Q: The target is small ribosomal subunit protein uS8: MNLSDPVANMLTSIRNANMRGYKTVIFPYSVFKWQICKKLVGNNFLSQCWYDDKNRNIKVDIKYANQNSRIHQIKKISKPSQHIHWQVAELKKNCRGRGFYFISTPFGLLTHREALAKNQGGKIIFFIS

The starting binder is this nanobody: QVQLVESGGGLVQAGGSLRLSCAASRRSFRLLTMAWFRQAPGKEREFVAKISDDGDTTTYGDSVKGRFTISRDNAEYLVYLQMDSLKPEDTAVYYCAATRLYGDFTGEEYFDYWGQGTQVTVSS

Here is the predicted structure of the unmutated complex.
């Protein structure tokens, strides 16, 4: 567990659970992690998420259909040692094909399609497909 | 631990409007999905509307879509249900409900906290 990158730790836990076919993943709460989890539910990678106030944990359920999840790849893009920012032109160039880039913007956490619709660049947090 | 208190119910003529309010006991309110359900005499409790913790996602039951609007004020710990174009079939006790879950669900079994209800009567 890398305590200097809590978001990467969460994404690794989801990736590992997905590979093993587990339904529920649990990790420590933060506001930013909670925002990510809600976006993953809204984009049908997770079926639901909830906050366990007593233990200060987030719990998420991976969405499965026919014993397969929708999750094929999860990759953290920006790291504590290297922050990756893309402007609109870079989003158009780099965000091609299937999958979702999630970008931190002044409008909050957005997919690359939402960010392009708002003509907004930002910090690239992670990719999921 | 979360207390919910509904208000704003009453008697209204068909075609009229009414706004229900639900006051929450705070603190964890901004992490809660909030919903309205209703129950007419002799019927099962029916989902009316829900709103995500940040207000960005709303869901409506088919029978109220286009006529009812759910909203929330996180600074004041309030949830509203604006009911327009009311019909006699909307007559029911309306319940405010809450859950810590975020997801695509509408069943009452997903909601942990419930108010006592407020009566809405729509006369023809």
């Amino acid at each position: 567990m890398n305590l200097s990158d809590p978001v990467a730790n969460m994404l690794t836990s989801i990736r590992n659970a997905n590979m093993r076919g587990y339904k529920t993943v649990i990790f420590p709460y933060s506001v930013f992690k909670w925002q990510i989890c809600k976006k993953l539910v809204g984009n049908n990678f997770l079926s639901q998420c909830w906050y366990d106030d007593k233990n200060r944990n987030i719990k998420v359920d991976i969405k499965y259909a026919n014993q397969n999840s929708r999750i094929h790849q999860i990759k953290k893009i920006s790291k504590p040692s290297q922050h990756i920012h893309w402007q609109v032109a870079e989003l158009k160039k780099n965000c091609r094909g299937r999958g979702f880039y999630f970008i931190s913007t002044p409008f909050g956490l957005l997919t690359h399609r939402e960010a392009l619709a708002k003509n907004q660049g930002g910090k690239i947090i992670f990719f999921i497909s | 631990q979360v207390q919910l208190v509904e208000s704003g119910g009453g008697l209204v003529q068909a075609g009229g409007s009414l706004r229900l309010s639900c006051a929450a006991s705070r603190r964890s309110f901004r992490l809660l999905t909030m919903a309205w359900f209703r129950q007419a005499p002799g019927k099962e409790r029916e989902f009316v509307a829900k709103i995500s913790d940040d207000g960005d996602t709303t869901t409506y039951g088919d029978s109220v879509k286009g006529r009812f609007t759910i909203s929330r004020d996180n600074a004041e710990y309030l949830v509203y249900l604006q009911m327009d174009s009311l019909k006699p079939e909307d007559t029911a006790v309306y319940y405010c409900a809450a859950t810590r879950l975020y997801g695509d669900f509408t069943g009452e079994e997903y909601f942990d906290y419930w108010g006592q209800g407020t009566q809405v009567t729509v006369s023809s």

Where do they meet?

A: Every structure and binding effect here is inferred by computation rather than observed. The site spans the target's helical Trp34, Lys38 and Val41, a strand from Ser47 to Tyr51, and loop residues Tyr29 and Asp53. Numbering is sequential along each chain, with no antibody scheme.

In the binder, Leu31 of CDR1 rests on target Tyr51. In CDR2, Asp53 and Asp54 pair with target Lys38. In CDR3, Arg100 pairs with the target's own Asp53, Leu101 lies against target Trp50, and Tyr102 contacts both helix and strand. Each mutant is compared with the reference, the best design so far.

Q: Would you expect lysine in place of Leu31 to destabilise the complex?

A: Yes, it is likely to be greatly destabilised. Leucine packs against target Tyr51, whereas the lysine mutant cannot be placed reliably. A charge probably suits this aromatic patch poorly.

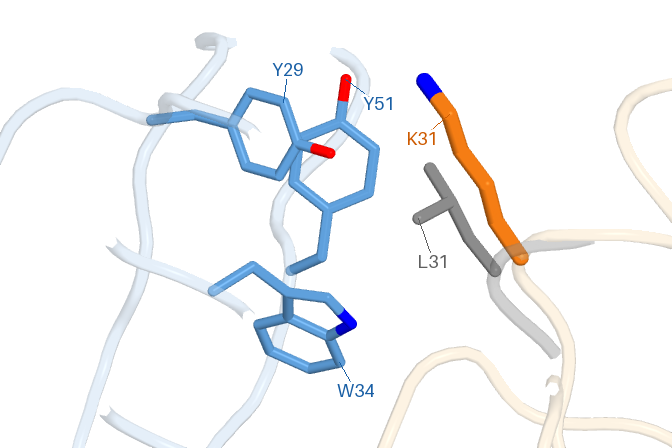
Lysine (orange) in place of Leu31 (gray), with target Tyr29, Trp34 and Tyr51 in blue. Throughout, dashed lines are the polar contacts of just the one model drawn; the text counts only contacts that most of the models share.

Q: Does the mutant with arginine in place of Tyr102 bind less well than the reference?

A: Yes, far less well, by prediction. Tyrosine nestles against target Trp34, Lys38, Val41 and Cys49, with a backbone hydrogen bond to Cys49. Arginine yields no dependable binding mode, perhaps because it replaces an aromatic ring with a positive charge near Lys38.

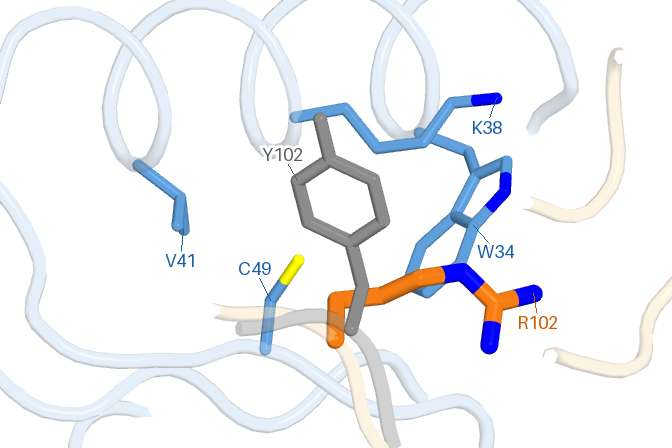
Arginine in place of Tyr102, overlaid on the earlier pose, with target Trp34, Lys38, Val41 and Cys49.

Q: Is the effect of glycine in place of Leu31 on affinity positive, negative or null?

A: Negative, as modelled. Glycine only grazes target Tyr51, which suggests that leucine's nonpolar side chain supplies useful packing.

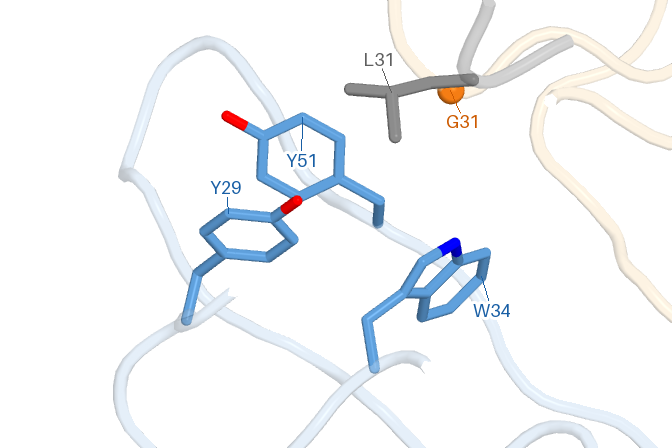
Glycine in place of Leu31, with target Tyr29, Trp34 and Tyr51.

Q: With arginine in place of Leu101, does the binder hold on as well as before?

A: Yes, it is predicted to hold on better, and becomes the reference. Arginine still lies against target Trp50 and adds a hydrogen bond to Gln48, while binder Arg100 gains packing against target Asp53. A long chain with a polar tip seems to serve both the ring and the amide.

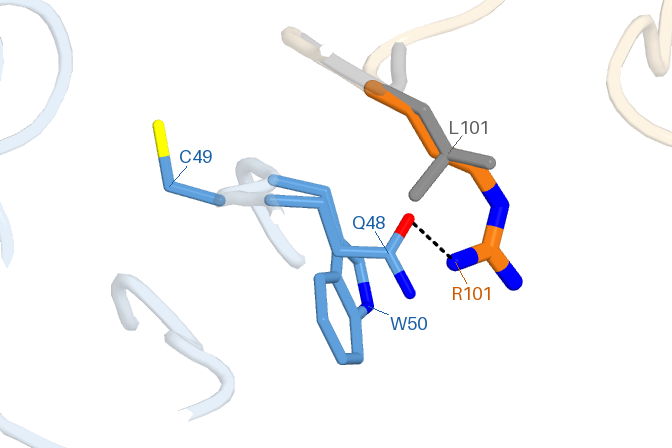
Arginine in place of Leu101, with target Gln48, Cys49 and Trp50.

Q: Would alanine in place of Gly103, in CDR3, destabilise the complex?

A: No, stability likely stays about the same, and glycine is kept. Glycine skims target Val41, Ser47 and Gln48; alanine's methyl group settles against Gln48 without evident benefit.

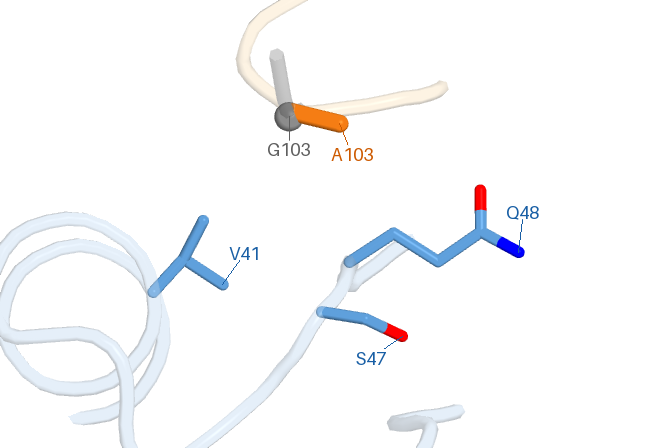
Alanine in place of Gly103, with target Val41, Ser47 and Gln48.

Q: Does the mutant with aspartate in place of Tyr102 bind less well?

A: Yes, computed binding is much weaker, and no convincing arrangement emerges. A short, charged side chain presumably cannot cover target Trp34, Val41 and Cys49 as the ring does, even with Lys38 nearby.

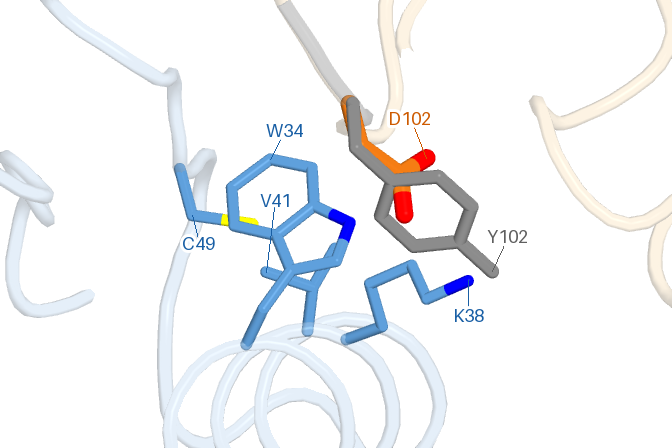
Aspartate in place of Tyr102, with target Trp34, Lys38, Val41 and Cys49.

Q: How does glutamine in place of Tyr102 affect affinity?

A: The predicted effect is strongly negative. Glutamine keeps the backbone bond and packing against target Trp34, Lys38 and Cys49, but loses Val41. Binder Arg100 also stops packing against target Asp53. Since a neutral replacement fails too, the ring's size and shape probably matter.

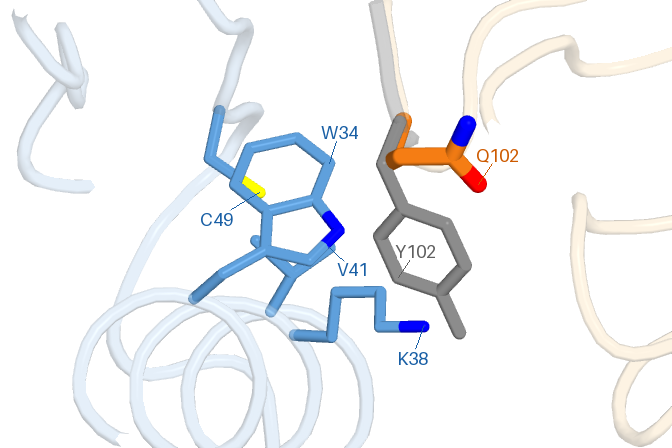
Glutamine in place of Tyr102, with target Trp34, Lys38, Val41 and Cys49.

Q: With tryptophan in place of Arg101, does the binder hold on as well?

A: No, it is expected to hold on far less well. Tryptophan lies against target Gln48 and Trp50, and binder Arg100 gains contact with Trp50, but the hydrogen bond to Gln48 disappears. Leucine also lacks that bond yet trails arginine by less, so tryptophan's rigid bulk may add a penalty.

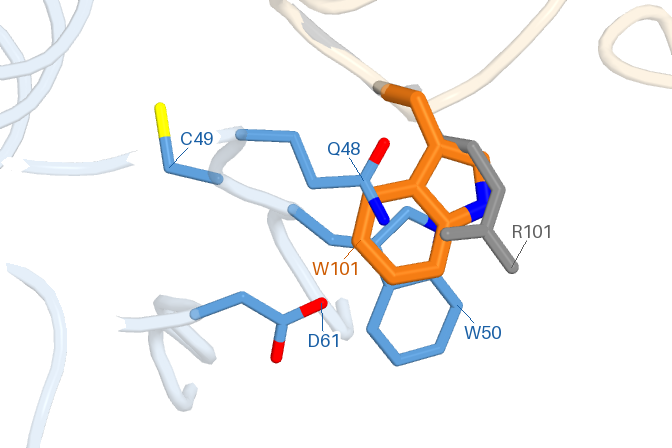
Tryptophan in place of Arg101, with target Gln48, Cys49, Trp50 and Asp61.

Q: Would leucine in place of Ser28, together with valine in place of Thr57, destabilise the complex?

A: No, it is likely stabilised, and both edits enter the reference. In CDR1, Ser28 has no lasting contact, whereas leucine rests against target Tyr51 and Asp53. Binder Arg100 loses its packing against that aspartate. Position 57, in CDR2, makes no consistent contact either way. Leucine looks the likelier contributor, but this mutant cannot separate the two.

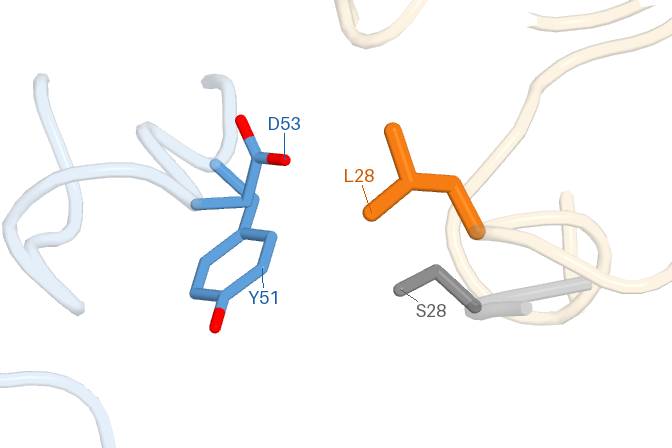
Leucine in place of Ser28, with target Tyr51 and Asp53.

Q: Does the mutant with leucine in place of Arg100 bind less well?

A: No, it is predicted to bind better and becomes the reference. The salt bridge to target Asp53 gives way to packing and a backbone-to-backbone hydrogen bond with target Tyr51. A close fit along the strand may be worth more than the charge pair.

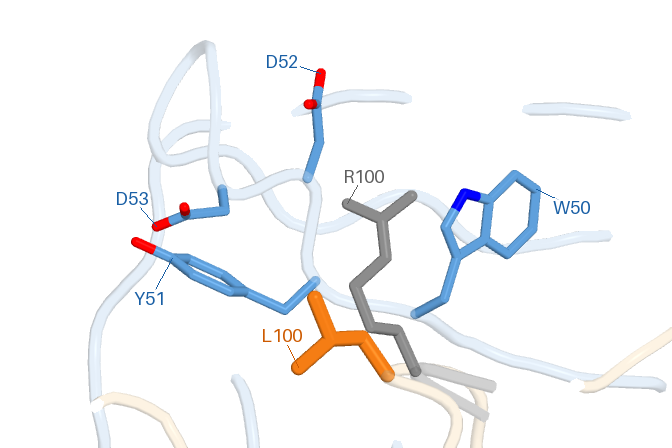
Leucine in place of Arg100, with target Trp50, Tyr51, Asp52 and Asp53.

Q: Is the effect of isoleucine in place of Asp104 positive, negative or null?

A: Essentially null in the model, so aspartate stays. This CDR3 residue only brushes target Ser47, and isoleucine finds no steady partner.

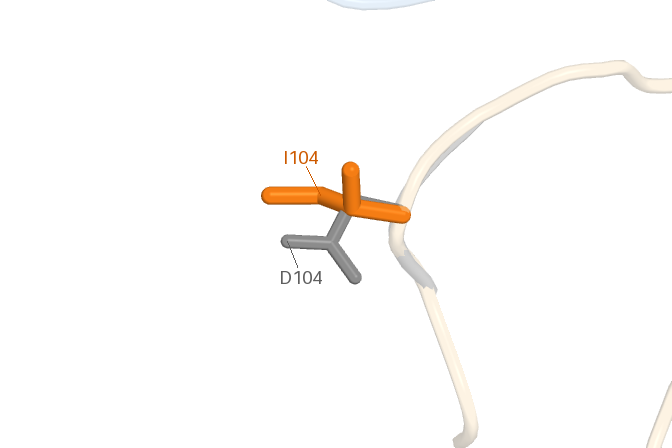
Isoleucine in place of Asp104, with no target residue near enough to draw.

Q: With glutamate in place of the binder's Asp53, does it hold on as well?

A: No, its predicted hold is weaker. Both residues hydrogen-bond to target Trp34, pack against Lys38 and form a salt bridge with it. However, binder Leu31, which lies against Trp34 in the current reference, loses that contact. The extra methylene may shift the neighbouring fit.

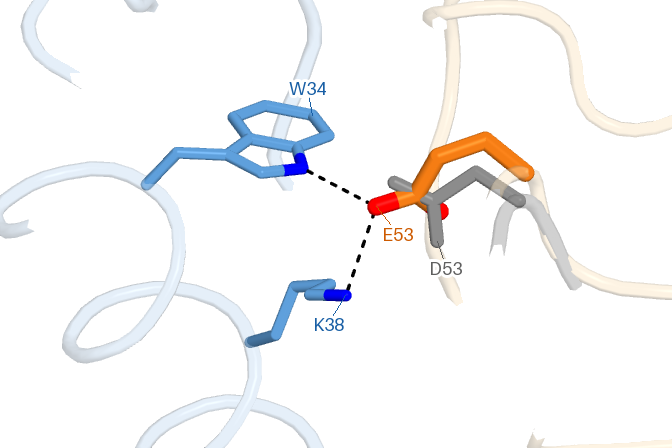
Glutamate in place of binder Asp53, with target Trp34 and Lys38.

Q: Would you expect threonine in place of Leu28 to destabilise the complex?

A: Yes, a large loss of stability is expected. Leucine's packing against target Tyr51 and Asp53 vanishes with the shorter, more polar threonine. Binder Val57 is still present, which supports Leu28 mattering in its own right.

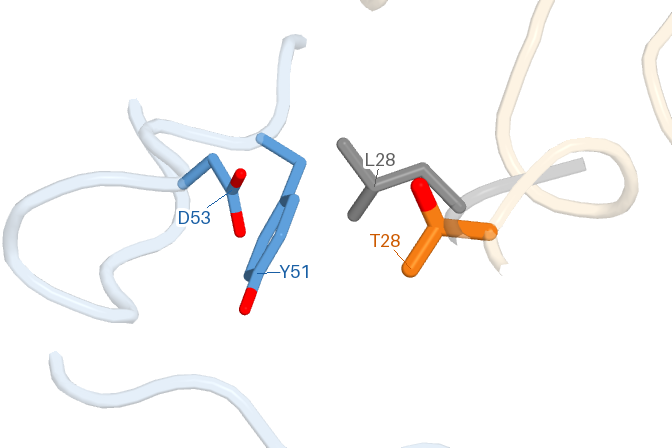
Threonine in place of Leu28, with target Tyr51 and Asp53.

Q: Does the mutant with glycine in place of Leu31 and leucine in place of Arg101 bind less well?

A: Yes, far less well by prediction, with no reliable placement. In the reference, Leu31 touches target Tyr29, Trp34 and Tyr51, while Arg101 engages target Gln48 and Trp50. Each replacement is the poorer option in an earlier comparison, so both plausibly contribute.

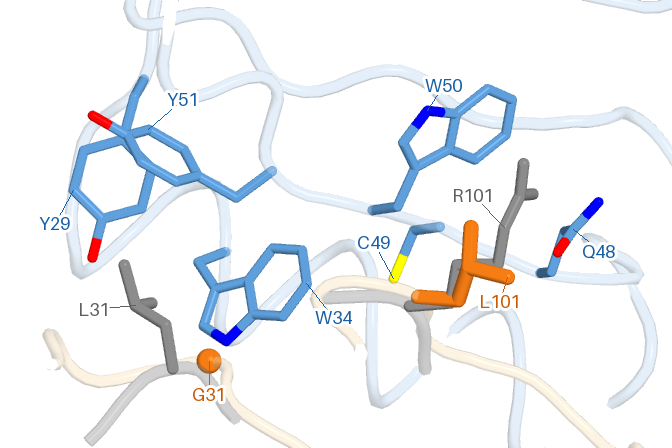
Glycine in place of Leu31 and leucine in place of Arg101, overlaid on the earlier pose, with target Tyr29, Trp34 and Gln48 through Tyr51.

Q: What is the effect on affinity of histidine in place of Leu100?

A: Strongly negative, as computed. The backbone bond to target Tyr51 survives, but packing against that residue is lost, as is binder Leu31's contact with target Trp34. The bond alone seems insufficient without a well-fitting nonpolar side chain.

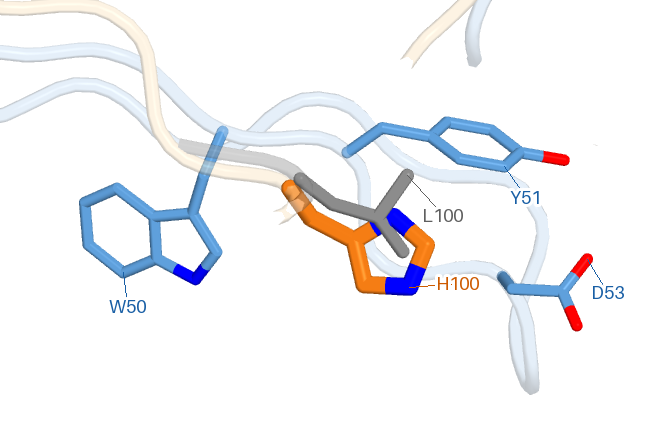
Histidine in place of Leu100, with target Trp50, Tyr51 and Asp53.

Q: With isoleucine in place of Leu31, does the binder hold on as well as before?

A: Yes, about as well in the prediction, and leucine is retained. Both contact target Tyr29, Trp34 and Tyr51, suggesting that nonpolar bulk matters more here than branching.

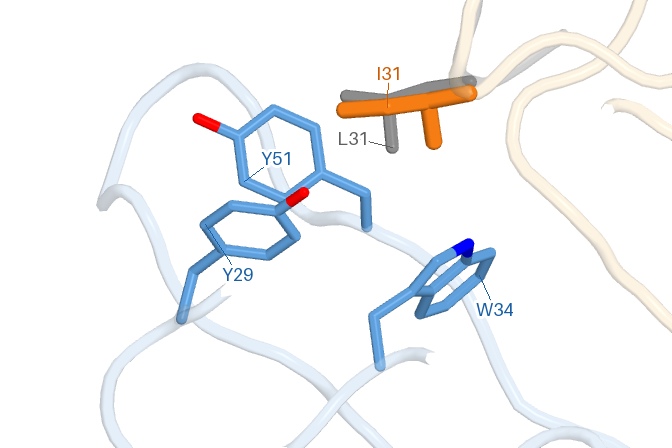
Isoleucine in place of Leu31, with target Tyr29, Trp34 and Tyr51.

Q: Which design comes out best overall?

A: The one carrying Leu28, Val57, Leu100 and Arg101. It is predicted to bind far better than the start, through a confidently modelled interface that also includes a salt bridge from binder Arg27 to target Asp53.

Its sequence is: QVQLVESGGGLVQAGGSLRLSCAASRRLFRLLTMAWFRQAPGKEREFVAKISDDGDVTTYGDSVKGRFTISRDNAEYLVYLQMDSLKPEDTAVYYCAATLRYGDFTGEEYFDYWGQGTQVTVSS

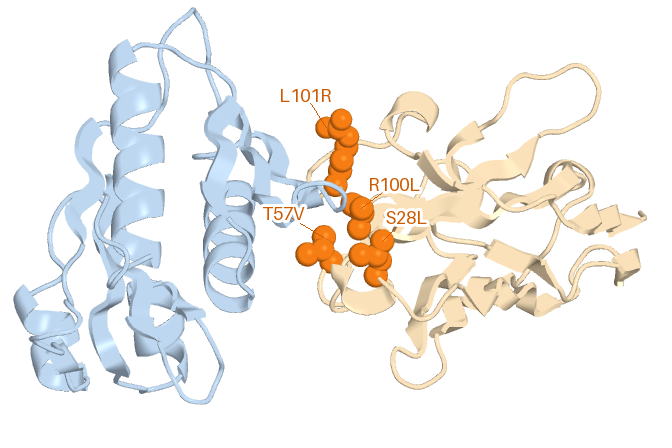
The final complex, with the target pale blue, the binder pale orange and side chains that differ from the start as orange spheres.

Q: What does this target want from a binder?

A: The predictions favor aliphatic side chains around target Tyr51: leucine at binder positions 28 and 100, and leucine or isoleucine at 31. They favor Tyr102 spanning the target's helix and strand, backbone bonds to that strand from positions 100 and 102, and Arg101 lying against target Trp50 while bonding to Gln48. Binder Asp53 and Asp54 pair with target Lys38, with aspartate preferred over glutamate at 53.

They argue against serine or threonine at 28, glycine or lysine at 31, arginine or histidine at 100, leucine or tryptophan at 101, and charged or amide replacements for Tyr102. The nonpolar edits at 103 and 104, on the fringe of the interface, bring no predicted gain.